# Reading a nanobody interface on a BC1872 family protein, one substitution at a time

The target is a BC1872 family protein from Paenibacillus; the sequence used may be only one domain of it. The binder is a nanobody. The chemical problem is that the site is mixed. The target offers a greasy patch (A20, W21, M24, F42, with I35 and P40 nearby), but charged residues sit around it: K9, R18 and R33 are basic, E17 is acidic. Its loops, S12 to S14 and G36 to G39, also expose backbone that can hydrogen-bond. A binder has to bury grease without stranding charge.

Everything below, structures and effects on affinity alike, was computed rather than measured, so read it as likely but unverified.

Target sequence: MTRDEVIAKWNSMSPRERDAWVAMDVMKYNIERKIGEFGPEFLVLKPHEAINWMTHSVQFSPTTDIAAAWEVIDKLSKTHFTETAMTQLDDGSWGWMARFILAEGEPCWMKGYRMTAATAQEAICLAALIATQGEGIEHEQ

Starting nanobody: QVQLVESGGGLVQAGGSLRLSCAASGFPVGLVSTYWYRQAPGKEREWVAAIFNLDGKTEYADSVKGRFTISRDNAKNTVYLQMNSLKPEDTAVYYCYVDSPETYWGQGTQVTVSA

This is the structural model for those sequences.
Amino acid sequence: MTRDEVIAKWNSMSPRERDAWVAMDVMKYNIERKIGEFGPEFLVLKPHEAINWMTHSVQFSPTTDIAAAWEVIDKLSKTHFTETAMTQLDDGSWGWMARFILAEGEPCWMKGYRMTAATAQEAICLAALIATQGEGIEHEQ
Amino acid sequence: QVQLVESGGGLVQAGGSLRLSCAASGFPVGLVSTYWYRQAPGKEREWVAAIFNLDGKTEYADSVKGRFTISRDNAKNTVYLQMNSLKPEDTAVYYCYVDSPETYWGQGTQVTVSA
Repeated sequence: MTRDEVIAKWNSMSPRERDAWVAMDVMKYNIERKIGEFGPEFLVLKPHEAINWMTHSVQFSPTTDIAAAWEVIDKLSKTHFTETAMTQLDDGSWGWMARFILAEGEPCWMKGYRMTAATAQEAICLAALIATQGEGIEHEQ
Repeated sequence: QVQLVESGGGLVQAGGSLRLSCAASGFPVGLVSTYWYRQAPGKEREWVAAIFNLDGKTEYADSVKGRFTISRDNAKNTVYLQMNSLKPEDTAVYYCYVDSPETYWGQGTQVTVSA
């Protein structure tokens, strides 16, 4: 997917859908779909630490929970330089930026997309999705 | 100006088939999750089928699994519900629905299945 296609998809998603997308594509967690009272819900599944043939659902809301967003940073920091900071948005309000720069090749800083959002969690998640689309089959060459 | 317009409803005998269409305008259907709901007289609205923007996978209510198929055609900007092996209990007004980024409902299309 291109950067603009990722942004368009993100903008069309609910918070739950965004969290599921990060879980699936960035964290490589398994997702189970359930139908709740208000329509479909997503369960994030991890292997059980003590019983390796079992999985269990976990709370994973990286778009709203900074601890979950930090798990995203921790995973990508193994292969990317990580930037996040407060920044002033176009409307004059304060927000956040994030960028993940693949730590391979030279110059590596030219391979990251700076993303901004109202919250650090959203900026981190959106930048992570864009960075992981570039690692996949992604965009044409 | 987002709009959802259902069509394809009508009267059909039990065991018959119908194909419902949900024509969307104002947004690409491939970017949103789209849902079919139905409401029978005197009952609460119930979810029937979904196609997810996350990965394009589909899910169905247990009462329609194996009989109904949701699909979409991005070129026509349209979502479909193929309904096979129809039963009288499938009689309802069928609505297409999107809830993100904002909530939109179609006006509904009547499906009536006679014995």

Numbering simply counts along each chain, so it is not a standard antibody scheme. The starting nanobody is the first reference. Each step changed the current reference, and a variant replaced it only if it was predicted to bind better.

## 1. P28→T / E102→K

Binder residues P28, in CDR1, and E102, in CDR3, had no steady contact with the target. The pair was expected to leave affinity about the same, and the reference stayed as it was. Neither T28 nor K102 found a lasting partner. The backbone hydrogen bond from the binder's L31 to the target's S12 disappeared from the model, apparently at little cost. The likely reason for the flat result is that both side chains lie away from the contact surface.

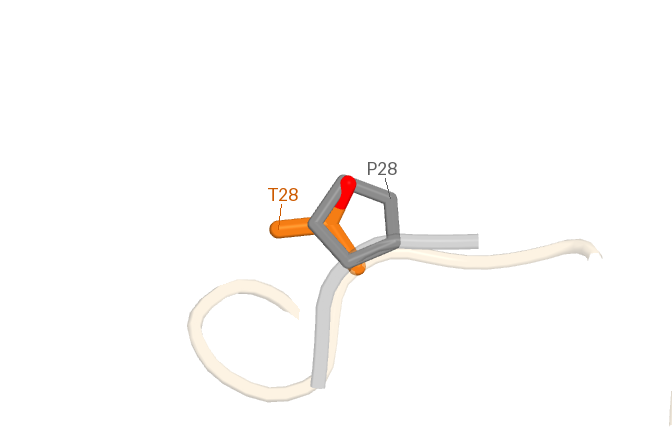
Close-up of P28→T, with the old side chain in gray and the new one in orange; no target residue, which would be blue, is close enough to be drawn. Only one of the repeated predictions is pictured each time, with dashes for its possible hydrogen bonds; the text follows the consensus of the predictions, so the two can differ.

## 2. F52→E

F52 sits in CDR2, where its ring lay against the target's R33, P40 and F42. This substitution was expected to reduce affinity, so F52 was kept. The model could not place E52 reliably. An acid might seem a good match for R33, but it also puts a charge where an aromatic ring had covered P40 and F42, and that probably cost more.

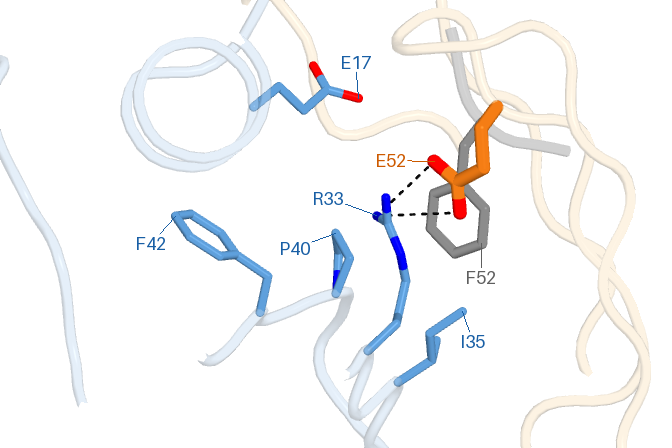
Close-up of F52→E with target residues E17, R33, I35, P40 and F42.

## 3. S100→M

In CDR3, the side chain of S100 hydrogen-bonded to the backbone of the target's S12 and S14 and rested against S14. With methionine there, affinity was expected to fall, and the reference did not change. No dependable position emerged for M100. Its side chain is longer and cannot make serine's hydrogen bonds, which plausibly explains the loss.

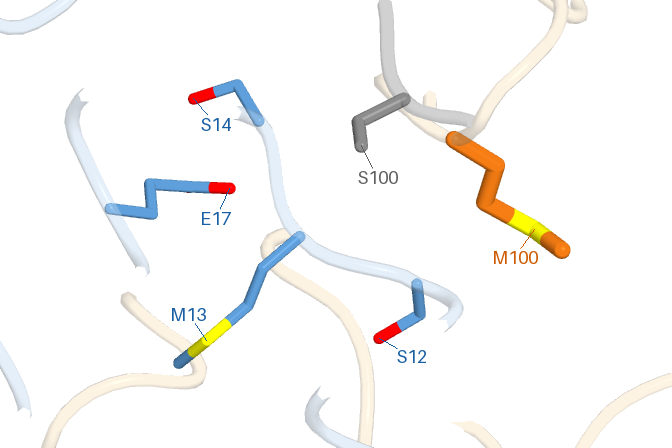
Close-up of S100→M with target residues S12, M13, S14 and E17.

## 4. Y35→W

Y35, at the end of CDR1, packed against the target's P40. Tryptophan, also aromatic but larger, was expected to reduce affinity, and Y35 remained in the reference. The new ring had no well-defined placement. Its extra bulk may simply not have fitted here.

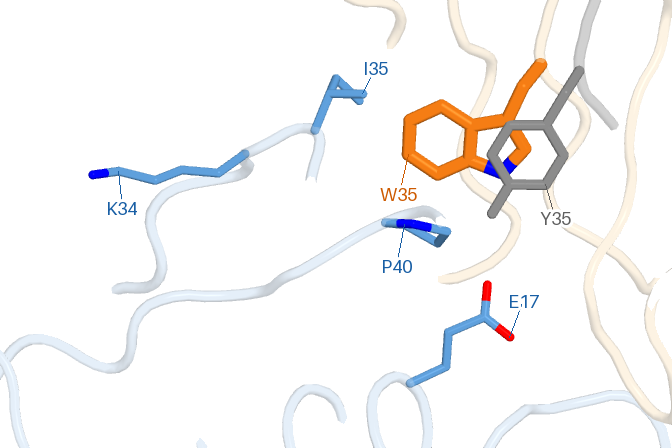
Close-up of Y35→W with target residues E17, K34, I35 and P40.

## 5. K57→L / D99→S

K57, in CDR2, lay along the target's R33, placing two positive charges close together. D99, in CDR3, had no steady contact with the target. Together the substitutions were expected to enhance affinity, and both were carried forward in a new reference. L57 made only slight contact with R33, and S99 made no steady one. Removing the like-charge clash is the natural explanation, though this step alone cannot divide the credit between the two changes.

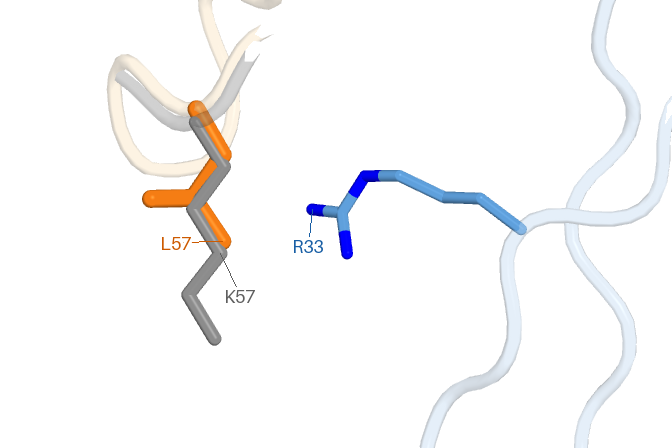
Close-up of K57→L with target residue R33.

## 6. F52→Y

In the new reference, F52 packed against the target's R33 and F42. Tyrosine keeps the ring and adds a hydroxyl. It was expected to reduce affinity by a large margin, and the phenylalanine stayed. The model gave Y52 no trustworthy position. The added polar group may be poorly tolerated beside F42.

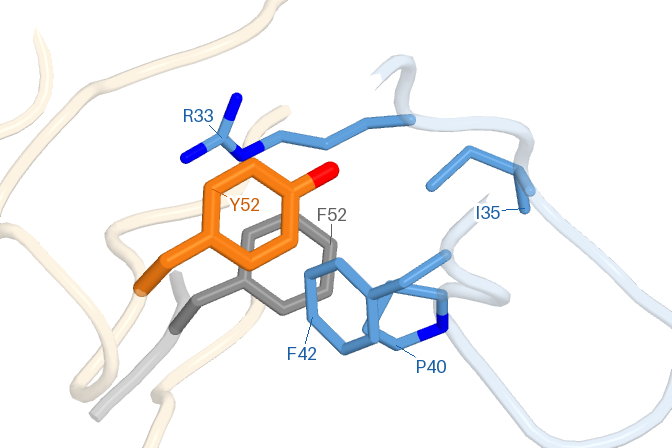
Close-up of F52→Y with target residues R33, I35, P40 and F42.

## 7. F52→L

The same F52, with the same contacts to R33 and F42, was next exchanged for leucine, which is greasy but smaller and not aromatic. This too was expected to reduce affinity greatly, leaving the reference unchanged. L52 could not be positioned with any certainty. Since leucine is just as hydrophobic in character, the loss suggests that the size or flatness of the ring matters as well.

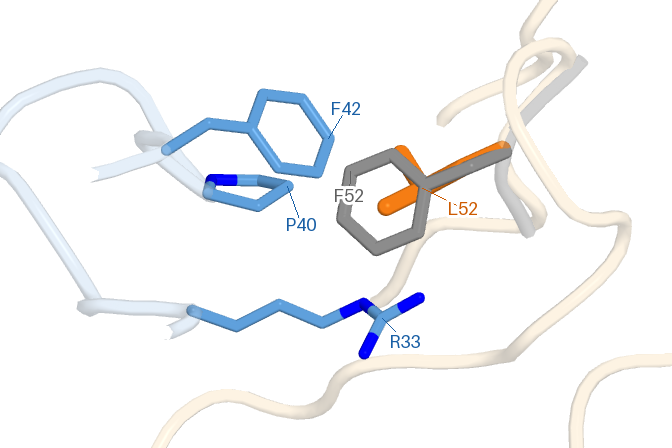
Close-up of F52→L with target residues R33, P40 and F42.

## 8. L31→Y / V32→E / L54→P

Two of these binder residues are in CDR1: L31 packed against the target's A8 and K9, and V32 grazed S12. The third, L54 in CDR2, sat in the greasy patch of A20, W21, M24 and F42, while its backbone hydrogen-bonded to K9. The trio was expected to reduce affinity strongly, and none of it was kept. None of the three new side chains had a clear placement. Proline restricts the backbone and fills the patch differently from leucine, so L54→P is a plausible contributor, but the step does not isolate it.

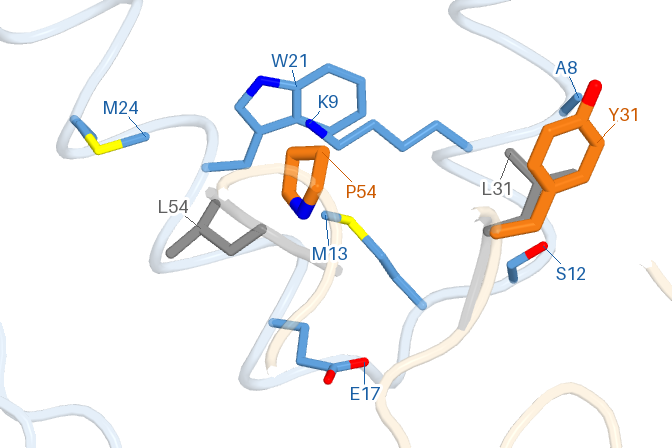
Close-up of L54→P and L31→Y, the variant laid onto the earlier design's pose, with target residues A8, K9, S12, M13, E17, W21 and M24.

## 9. D55→F / P101→I

D55, in CDR2, formed a salt bridge with the target's R33. P101, in CDR3, lightly touched N11 and S12. The pair was expected to reduce affinity by a wide margin, and the reference held. Where F55 and I101 would settle remained unclear. Phenylalanine cannot replace the lost negative charge opposite R33, which may be the main cost, although the part played by P101→I is unknown.

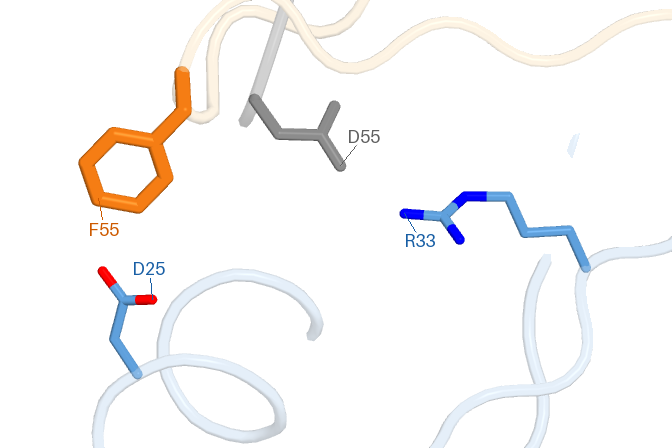
Close-up of D55→F with target residues D25 and R33.

## 10. L54→F / L57→Y / E59→V

All three positions are in CDR2. L54 filled the patch of A20, W21, M24 and F42 and hydrogen-bonded to K9 through its backbone, while L57 and E59 only brushed the target's R33. The combination was expected to reduce affinity severely, so all three residues stayed. The model settled on no position for any of the replacements. Phenylalanine may be too large for the space L54 occupied, but with three changes at once that is only a suspicion.

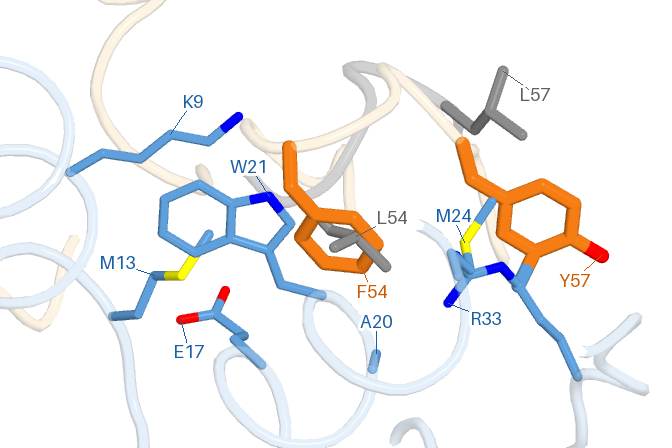
Close-up of L54→F and L57→Y with target residues K9, M13, E17, A20, W21, M24 and R33.

## 11. L57→K

This substitution restored the original lysine at position 57 while keeping S99. The leucine it replaced made only slight contact with the target's R33. The change was expected to reduce affinity by a large amount, and L57 was retained. K57 had no reliable placement. Because only one residue changed, the result supports leucine over lysine here, in line with repulsion between lysine and R33. The value of D99→S remains untested on its own.

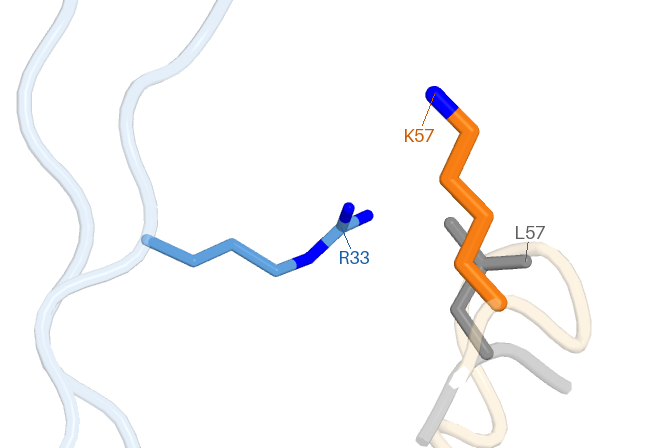
Close-up of L57→K with target residue R33.

## 12. Y35→T

Y35 still packed against the target's P40. Threonine is much smaller and gives up the ring. It was expected to enhance affinity by a large margin, and T35 entered the new reference. T35 itself only touched I35 lightly, but the binder's A50 now packed on I35, and the side chain of Y97 hydrogen-bonded to the backbone of F38. The smaller residue probably made room for a closer fit, which also agrees with the poor result for the larger tryptophan.

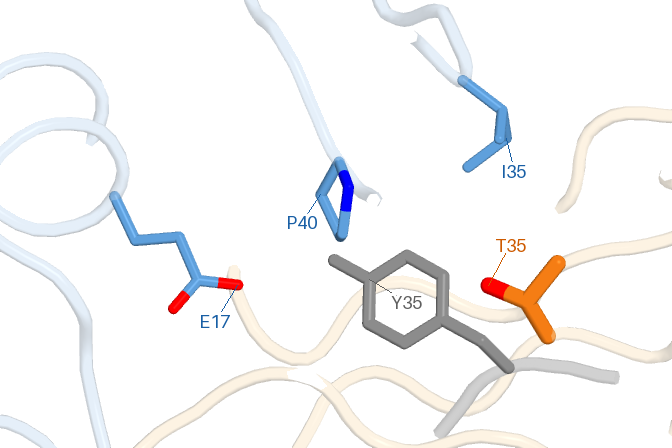
Close-up of Y35→T with target residues E17, I35 and P40.

## 13. F52→Y

With T35 in place, F52 packed against four target residues: R33, I35, P40 and F42. Tyrosine was tried here again, and was again expected to reduce affinity greatly, so F52 stayed. This time Y52 was placed clearly and kept all four contacts. The binder's Y97 gained packing on F38, while L57 lost its packing on R33. These contacts do not account for so large a drop; an unfavorable setting for the added hydroxyl is one possibility.

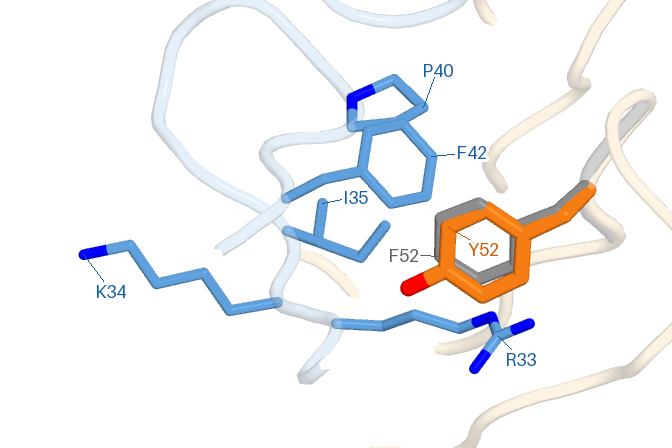
Close-up of F52→Y with target residues R33, K34, I35, P40 and F42.

## 14. S33→D

S33, in CDR1, hydrogen-bonded to the target's E17. Aspartate was expected to reduce affinity by a wide margin, and serine was kept. D33 had no dependable position. The likely problem is charge: an acid facing E17 brings two negative groups together.

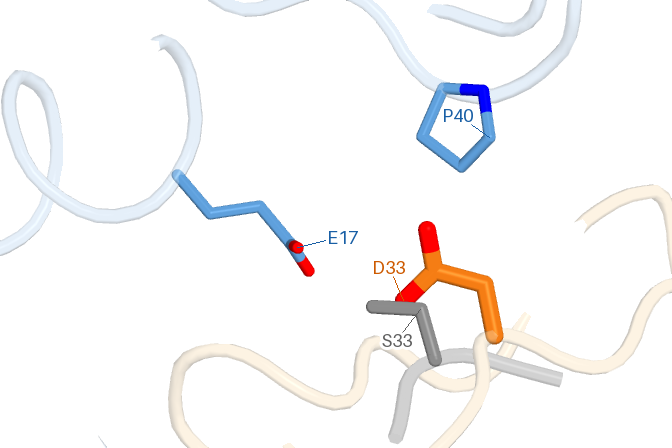
Close-up of S33→D with target residues E17 and P40.

## 15. T34→V / N53→L / P101→R

T34, in CDR1, had no steady target contact. N53, in CDR2, packed on the target's M13 and hydrogen-bonded to K9 through its backbone. P101, in CDR3, packed on S12. The set was expected to enhance affinity, and all three substitutions were carried forward.

V34 still made no steady contact. L53 packed on K9 and M13. The side chain of R101 hydrogen-bonded to the backbone of N11, and its own backbone paired with that of S12, despite the nearby positive charge of R18. Elsewhere, L31 regained its backbone bond to S12, and the side chain of Y37 reached the backbone of G36 and E37. In exchange, L57 lost its packing on R33, and S100 lost its bonds to the backbone of S12 and S14. The new polar and greasy contacts probably outweighed these losses, but the gain cannot be assigned to one substitution.

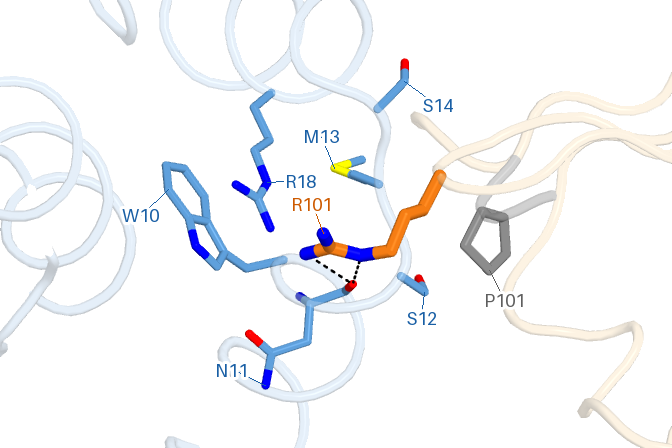
Close-up of P101→R with target residues W10, N11, S12, M13, S14 and R18.

## 16. S33→E / L54→I / S100→R

S33 hydrogen-bonded to the target's E17 and packed on P40, and S100 now hydrogen-bonded to E17 as well. L54 kept its place against A20, W21, M24 and F42, and its backbone bond to K9. The combination was expected to reduce affinity severely, and the reference stood. None of the new side chains was placed with any certainty. Glutamate opposite E17 would repeat the charge conflict suspected for aspartate, though the three effects cannot be separated.

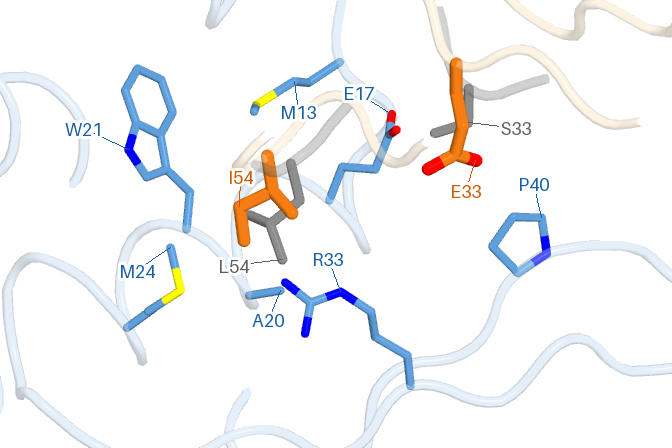
Close-up of L54→I and S33→E with target residues M13, E17, A20, W21, M24, R33 and P40.

## 17. L31→H / A50→K / F52→M

L31 held the target's S12 through its backbone, A50 packed on I35, and F52 covered R33, I35, P40 and F42. Changing all three was expected to reduce affinity by a large margin, and none was adopted. The model offered no firm position for H31, K50 or M52. Loss of the aromatic ring at position 52 fits the earlier results there, but the other two changes may have contributed.

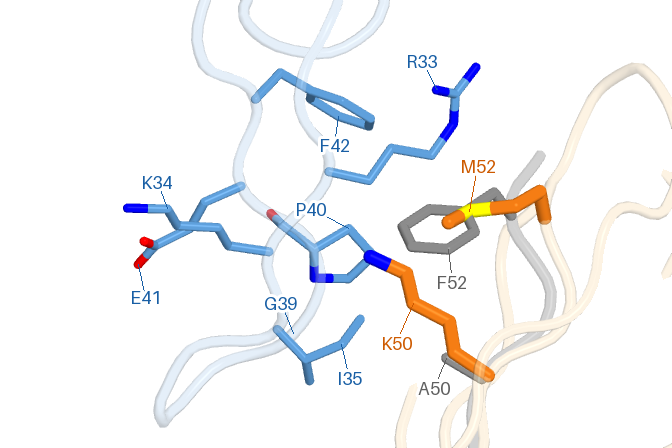
Close-up of F52→M and A50→K, the variant laid onto the earlier design's pose, with target residues R33, K34, I35, G39, P40, E41 and F42.

## The final design and what this target wants

The overall best is the reference from step 15. It carries T34→V, Y35→T, N53→L, K57→L, D99→S and P101→R, and is predicted to bind far better than the starting nanobody.

Final nanobody: QVQLVESGGGLVQAGGSLRLSCAASGFPVGLVSVTWYRQAPGKEREWVAAIFLLDGLTEYADSVKGRFTISRDNAKNTVYLQMNSLKPEDTAVYYCYVSSRETYWGQGTQVTVSA

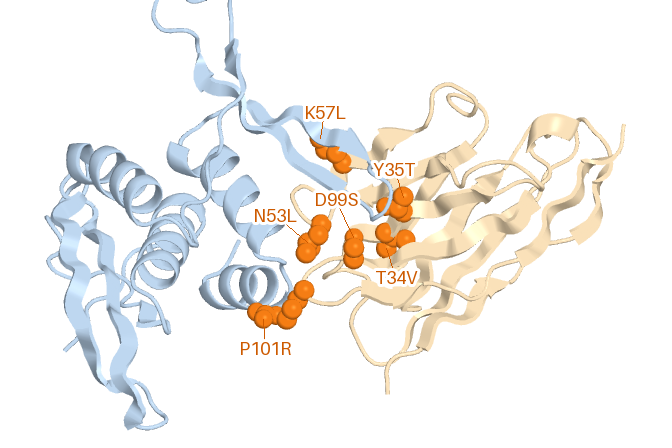
The whole final complex, with the target in pale blue, the binder in pale orange and the side chains that differ from the start as orange spheres.

The predictions favor a binder that keeps a phenylalanine at position 52, over the target's R33, I35, P40 and F42. Glutamate, tyrosine and leucine each fared worse there alone, and methionine did so as part of a set. L54 appears to suit the neighboring patch of A20, W21, M24 and F42, but its replacements were only tested alongside other changes.

Position 35 favors a small side chain: threonine did far better than tyrosine, and tryptophan did worse. The nearby A50 packs on I35 and is probably best left small, although lysine was only tried there in a set.

Charge needs care. D55 pairs with R33 and seems worth keeping, though it was never tested alone. At position 57, leucine is favored over a lysine that would face R33, even though leucine shows little direct contact in the final model. At position 33, a small polar serine suits E17, and an acid is best avoided.

At the loops, hydrogen bonds matter. S100 is favored over methionine, and Y37, Y97 and R101 all reach target backbone with their side chains. L53 and R101 arrived together with V34, so their separate worth remains open.